# A nanobody against a carboxypeptidase regulatory-like domain

A tyrosine on a strand, near a valine and a tryptophan, marked the site addressed by this nanobody. The target was the carboxypeptidase regulatory-like domain-containing protein of Flavobacteriia bacterium 40-80. All structures and binding effects described here were computed, not measured.

Target sequence: MKSSNKYILFVLVFVVAFFTGCKPKKDTVAKIYVYNNTNKVIPECRVVLWGKASPDGKGQENVVIYETAYTNSAGEAVFYFSELYQKGMAGVAILNIEAKKGNYNGSGIIKVEEEITNEATVYIAP

Starting nanobody: QVQLQESGGGLVQAGGSLRLSCTTSGLTSDIPIVSWFRQAPGEEREFVGAIIWTVDLTDYADSVKGRFTISRDNAKNTFYLQMNSLKTEDTAVYYCAAGRSSGVRYPEKYDYWGQGTQVTVSS

Here is the predicted structure of the unmutated complex.
Amino acid sequence: MKSSNKYILFVLVFVVAFFTGCKPKKDTVAKIYVYNNTNKVIPECRVVLWGKASPDGKGQENVVIYETAYTNSAGEAVFYFSELYQKGMAGVAILNIEAKKGNYNGSGIIKVEEEITNEATVYIAP
Amino acid sequence: QVQLQESGGGLVQAGGSLRLSCTTSGLTSDIPIVSWFRQAPGEEREFVGAIIWTVDLTDYADSVKGRFTISRDNAKNTFYLQMNSLKTEDTAVYYCAAGRSSGVRYPEKYDYWGQGTQVTVSS
Repeated sequence: MKSSNKYILFVLVFVVAFFTGCKPKKDTVAKIYVYNNTNKVIPECRVVLWGKASPDGKGQENVVIYETAYTNSAGEAVFYFSELYQKGMAGVAILNIEAKKGNYNGSGIIKVEEEITNEATVYIAP
Repeated sequence: QVQLQESGGGLVQAGGSLRLSCTTSGLTSDIPIVSWFRQAPGEEREFVGAIIWTVDLTDYADSVKGRFTISRDNAKNTFYLQMNSLKTEDTAVYYCAAGRSSGVRYPEKYDYWGQGTQVTVSS
């Protein structure tokens, strides 16, 4: 047991070095789920994310966001932020959610963090 | 068809004020962004300010912040650029533009442009 610990430690060091490689950059995504008051998904609902994002507070200008998407058949509206990050959006943004279909509407907020899929749910009603 | 027409340009002394107008036709809520750009001779087109008129959110270039204000008059389908404390560096042709989505500071995000109005600020 004690003599094999030397080789286990040596192997562990190699394995740890193997796992310290760079991770690929991930997309920044927002998914908005839209339901009615009976928890049925709502397809073809117009969803708007809007607001100002202040990247890091390092004296950079606020980034203005206004993006529109429609929910798919699963009630999901998907927003891709990779281009906005290339143009100076960084860090965390808190955005307003507006959802509308016909006379039904709802609102909420979403916190958008880099390199993850951010999720929020909005309920719509008359 | 969306159309934009600027007016109100002219000659003004430094420290003075001027109001530009952008009269629109065919503008609907699926074109929520109206912006002002300017271009001096030999320079690239420079962002001045934008309004997202559907949610009444504004954005301004640092060089004009606190001096310029964008507003709108729904009854007249008109957007205004109020320019105060004018400097000789503000001399340019001013354009209004309309667009659909984020990246309000980038000219390539705008599908509709006016023809421009000259503003000249004398010392």

Residues are numbered sequentially along each chain, without an antibody numbering scheme. Every replacement was made in the binder, and each variant was compared with the reference, the best design up to that point.

## 1. R100Y, S101F and G103H

These CDR3 positions lay at the fringe of contact: Arg100 grazed the target's Tyr66, Ser101 grazed Tyr66 and Glu67, and Gly103 grazed Val64 and Leu84. Together, the replacements amounted to a large loss in predicted binding. No reliable pose emerged. The rings may have crowded the loop, but none could be blamed individually.

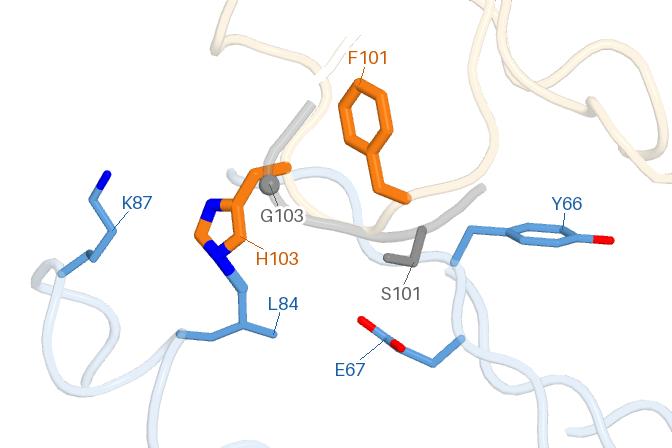
G103H and S101F near the target's Tyr66, Glu67, Leu84 and Lys87, with old side chains gray, new ones orange and target residues blue. Here and below, any dashes link polar atoms that lie close in one sampled model; the text goes by what most predictions agree on, which may be fewer bonds.

## 2. S29E and G103L

Ser29 in CDR1 only brushed the target's Arg46, as Gly103 did Val64 and Leu84. The prediction was enhanced binding, and this variant became the reference. Glu29 made a backbone hydrogen bond with Arg46, while Leu103 packed against the target's Glu83, Leu84 and Lys87. Either contact might have offset the backbone-to-backbone bond lost between binder Ser102 and target Tyr66.

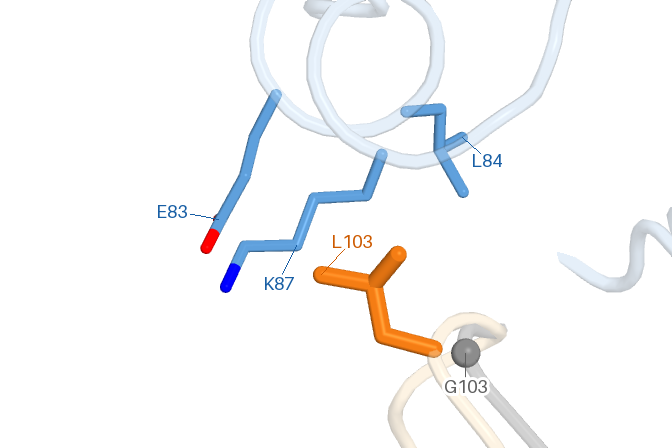
G103L beside the target's Glu83, Leu84 and Lys87.

## 3. V55I and T58I

In CDR2, Val55 rested against the target's Trp50 and Tyr66, and Thr58 had a backbone hydrogen bond with Lys52. The variant's predicted affinity decreased. Ile55 gained no new partner, Ile58 scarcely reached Lys52, and binder Ser102 lost its hydrogen bond to the Tyr66 backbone. The missing polar contacts were a plausible cause.

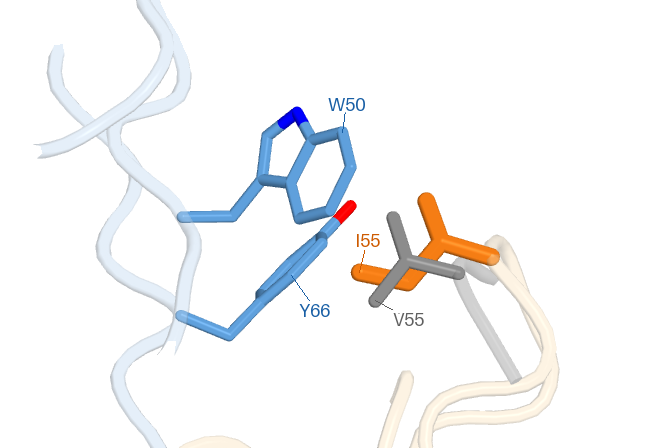
V55I beside the target's Trp50 and Tyr66.

## 4. I52V

Ile52 in CDR2 packed against the target's Val64 and Tyr66. With this replacement, modelled affinity rose, and the variant became the reference. The smaller valine kept both partners, while a salt bridge between binder Arg105 and target Glu61 disappeared. These contacts did not explain the gain.

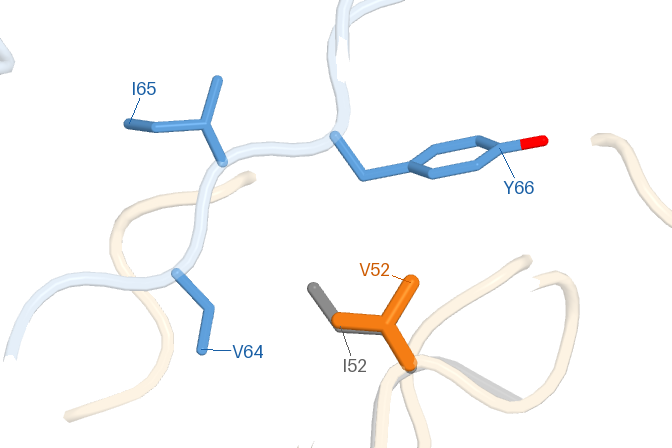
I52V beside the target's Val64, Ile65 and Tyr66.

## 5. S102G

Ser102 in CDR3 hydrogen-bonded to the target's Tyr66 backbone and to Glu67, and packed against Ile65 and Leu84. Once glycine was in place, predicted affinity was far lower. Only a backbone bond with Tyr66 remained at this position, and binder Asp30 and Thr54 lost their holds on target Arg46 and Tyr66, respectively. The serine hydroxyl probably anchored the loop to the strand.

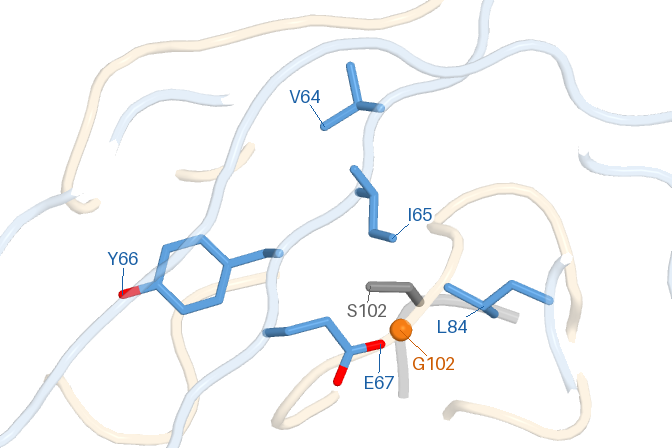
S102G beside the target's Val64 to Glu67 and Leu84.

## 6. T54P

Thr54 in CDR2 both packed against and hydrogen-bonded to the target's Tyr66. The replacement proved a gain for predicted binding and was carried forward. Proline kept the packing without the hydrogen bond, and binder Glu29 gained a salt bridge with target Arg46. Proline restricts the backbone and may have steadied a favorable loop shape.

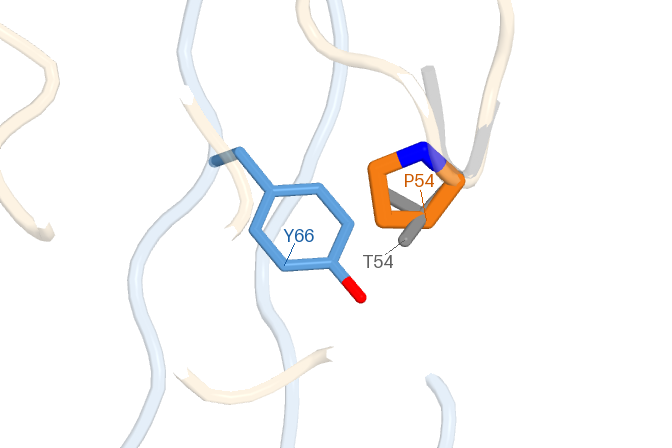
T54P beside the target's Tyr66.

## 7. Y106F

Tyr106 in CDR3 lay against the target's Lys87 and hydrogen-bonded to its backbone. The prediction was essentially unaltered binding, so the reference stood. Phenylalanine lost the bond but preserved the packing, suggesting that the ring mattered more than its hydroxyl.

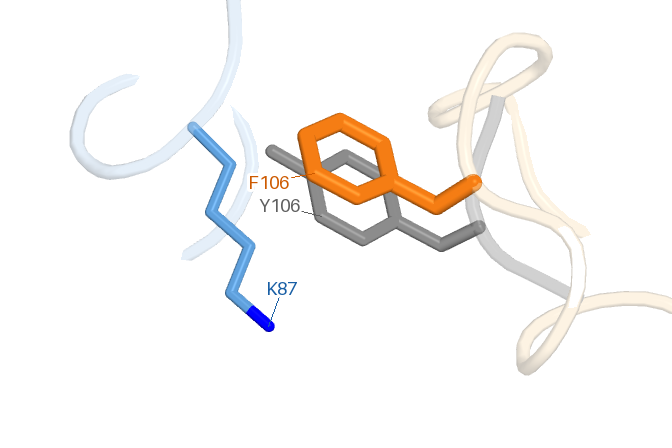
Y106F beside the target's Lys87.

## 8. P32V and V104T

Pro32 in CDR1 packed against the target's Tyr66, and Val104 in CDR3 against Val64. This variant's computed affinity decreased sharply. It had no dependable pose in which to read contacts. Loosening CDR1 or placing a hydroxyl against a nonpolar partner might have been responsible.

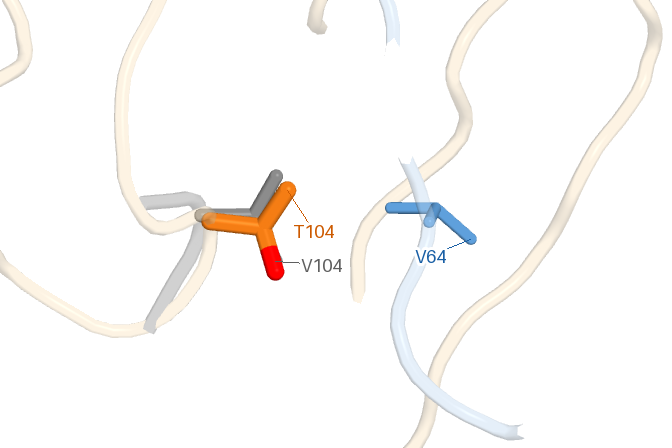
V104T near the target's Val64, with the variant laid onto the reference pose.

## 9. D56G, D59S and V104Y

In CDR2, Asp56 had no consistent target contact, and Asp59 skimmed the target's Asn62 and Val64. Val104 packed against Val64. Through these replacements, predicted affinity rose, giving a new reference. Gly56 and Ser59 made little or no contact, whereas Tyr104 kept the packing and added a hydrogen bond to the Val64 backbone. That bond may have helped, as may shedding negative charge near the target's Glu61.

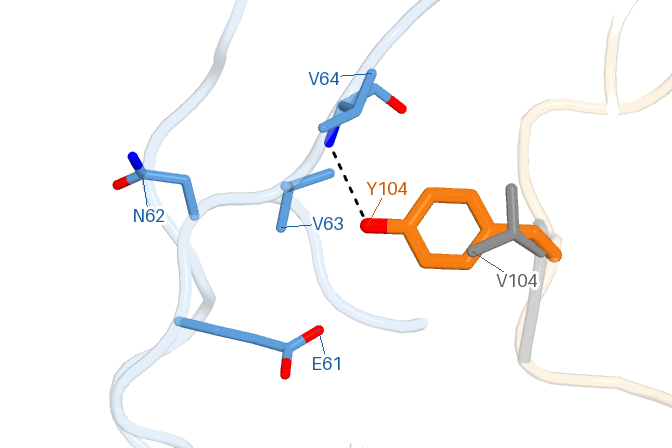
V104Y beside the target's Glu61, Asn62, Val63 and Val64.

## 10. P54H, S59L and Y104H

Pro54 lay against the target's Tyr66, Ser59 grazed Glu61, Asn62 and Val64, and Tyr104 held Val64. Once all were replaced, expected affinity was much lower. His54 still met Tyr66 and Leu59 packed against Val64, but His104 left Val64 to bond with the Asn62 backbone. Binder Asp30 also lost target Arg46 and Tyr70, suggesting a disturbance across the interface.

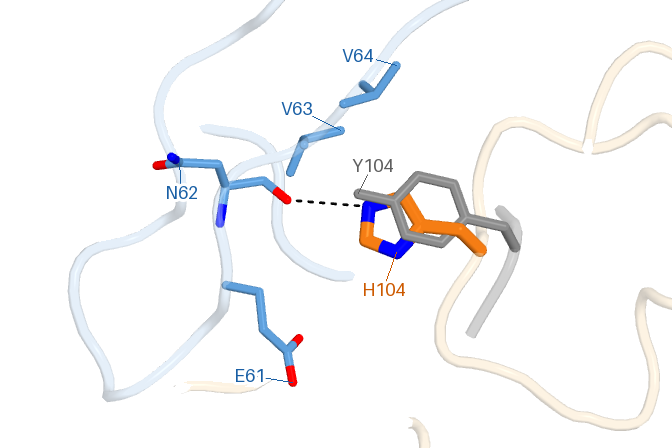
Y104H beside the target's Glu61, Asn62, Val63 and Val64.

## 11. P54S and Y106K

Pro54 and Tyr106 packed against the target's Tyr66 and Lys87, respectively. Replacing both was a heavy loss for modelled binding. Ser54 hardly reached Tyr66, and Lys106, despite a salt bridge with target Glu83, put a positive charge beside Lys87. Binder Asp30 again lost its partners. Poorer packing and repulsion could each have contributed.

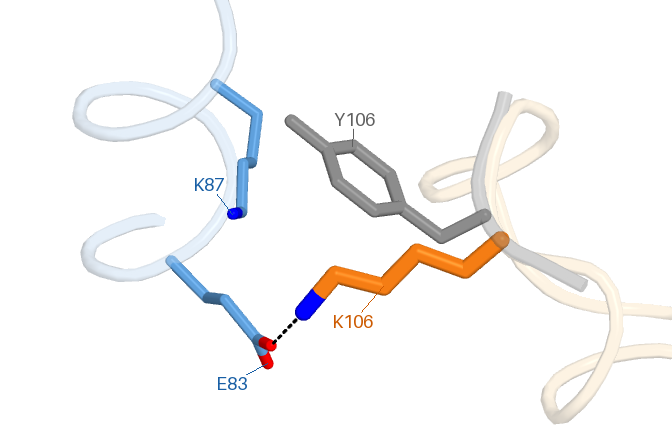
Y106K beside the target's Glu83 and Lys87.

## 12. P32D

Pro32 sat against the target's Tyr66. The prediction for this replacement was greatly reduced binding. Aspartate still touched Tyr66, but binder Glu29 lost its backbone bond with target Arg46, and Asp30 lost both Arg46 and Tyr70. Proline had probably held CDR1 in shape, and a carboxylate is a poor partner for an aromatic face.

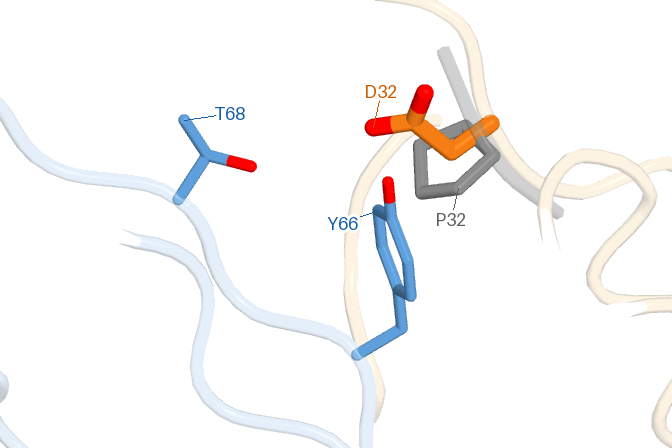
P32D beside the target's Tyr66 and Thr68.

## 13. V55S and T58F

Val55 packed against the target's Trp50 and Tyr66, while Thr58 now only brushed Val64. The variant's predicted affinity was roughly maintained, and the reference was kept. Ser55 retained only Trp50, and Phe58 made a backbone hydrogen bond with target Asn62. The effects may have been small or may have cancelled.

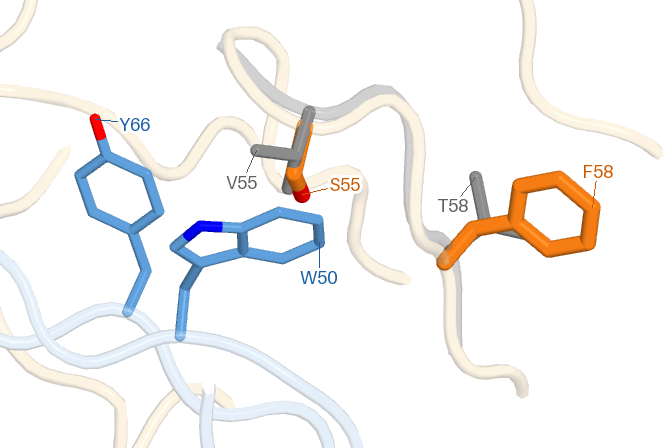
V55S and T58F, shown with the target's Trp50 and Tyr66.

## 14. E29R and S102N

Glu29 had a salt bridge and a backbone bond with the target's Arg46, and Ser102 bonded to Tyr66 and Glu67. With these replacements, computed affinity fell steeply. Arg29 set like charge against Arg46, while Asn102 preserved most of serine's contacts but lost the backbone bond with Glu67. Repulsion was a likely contributor, although its share could not be isolated.

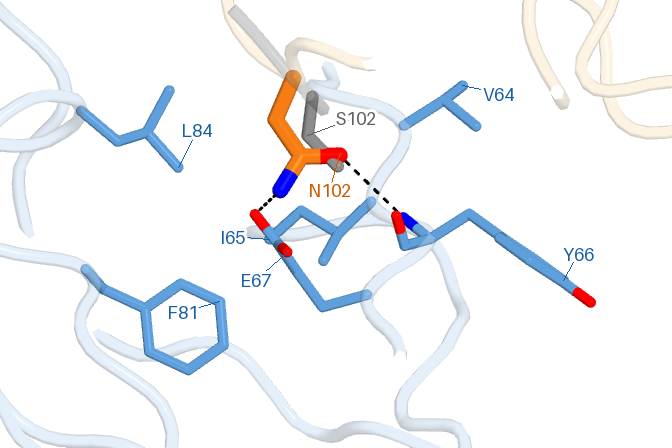
S102N beside the target's Val64 to Glu67, Phe81 and Leu84.

## 15. Y106R

Tyr106 rested against the target's Lys87. Once arginine took its place, predicted affinity was lower. The packing persisted but now brought positive charges together. Since phenylalanine had been tolerated, repulsion was a more likely cause than loss of the hydroxyl.

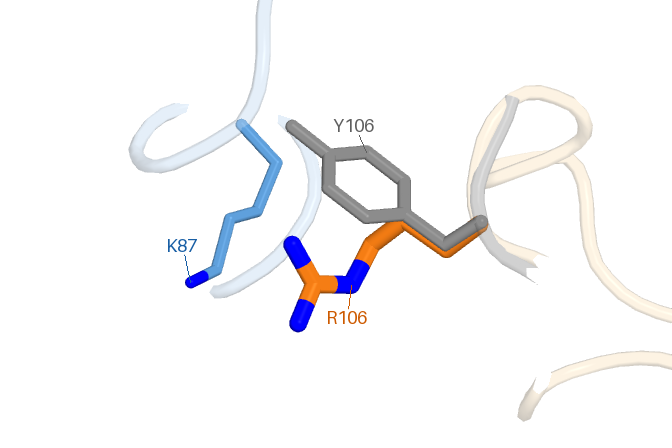
Y106R beside the target's Lys87.

## What the target asked of a binder

The best design was variant 9, carrying S29E, I52V, T54P, D56G, D59S, G103L and V104Y. It had a confidently modelled interface and was predicted to bind far better than the starting nanobody.

Final nanobody: QVQLQESGGGLVQAGGSLRLSCTTSGLTEDIPIVSWFRQAPGEEREFVGAIVWPVGLTSYADSVKGRFTISRDNAKNTFYLQMNSLKTEDTAVYYCAAGRSSLYRYPEKYDYWGQGTQVTVSS

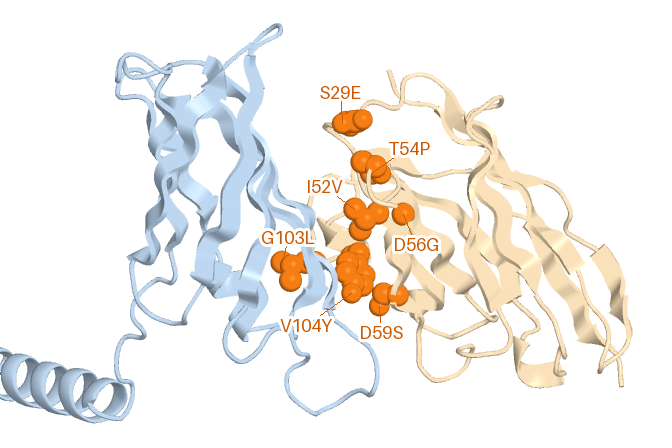
The final complex, with the target pale blue, the binder pale orange and side chains that differ from the start as orange spheres.

The predictions favored compact, nonpolar side chains around the target's Tyr66, supplied by binder Pro32, Val52 and Pro54, with Val55 also reaching Trp50. Along the same strand they favored hydrogen bonding, through Ser102 to Glu67 and the Tyr66 backbone, and through Tyr104 to the Val64 backbone. On the flanks, acidic Glu29 and Asp30 complemented target Arg46, Leu103 covered Glu83, Leu84 and Lys87, an uncharged ring at 106 suited Lys87, and binder Lys109 paired with Glu83. The choices at 29, 103 and 104 were supported only in combination with other replacements.

The predictions most directly disfavored glycine at binder position 102, aspartate at 32 and arginine at 106. Less certainly, they argued against positive charge facing Arg46 and against introducing rings at positions 100, 101 and 103 together.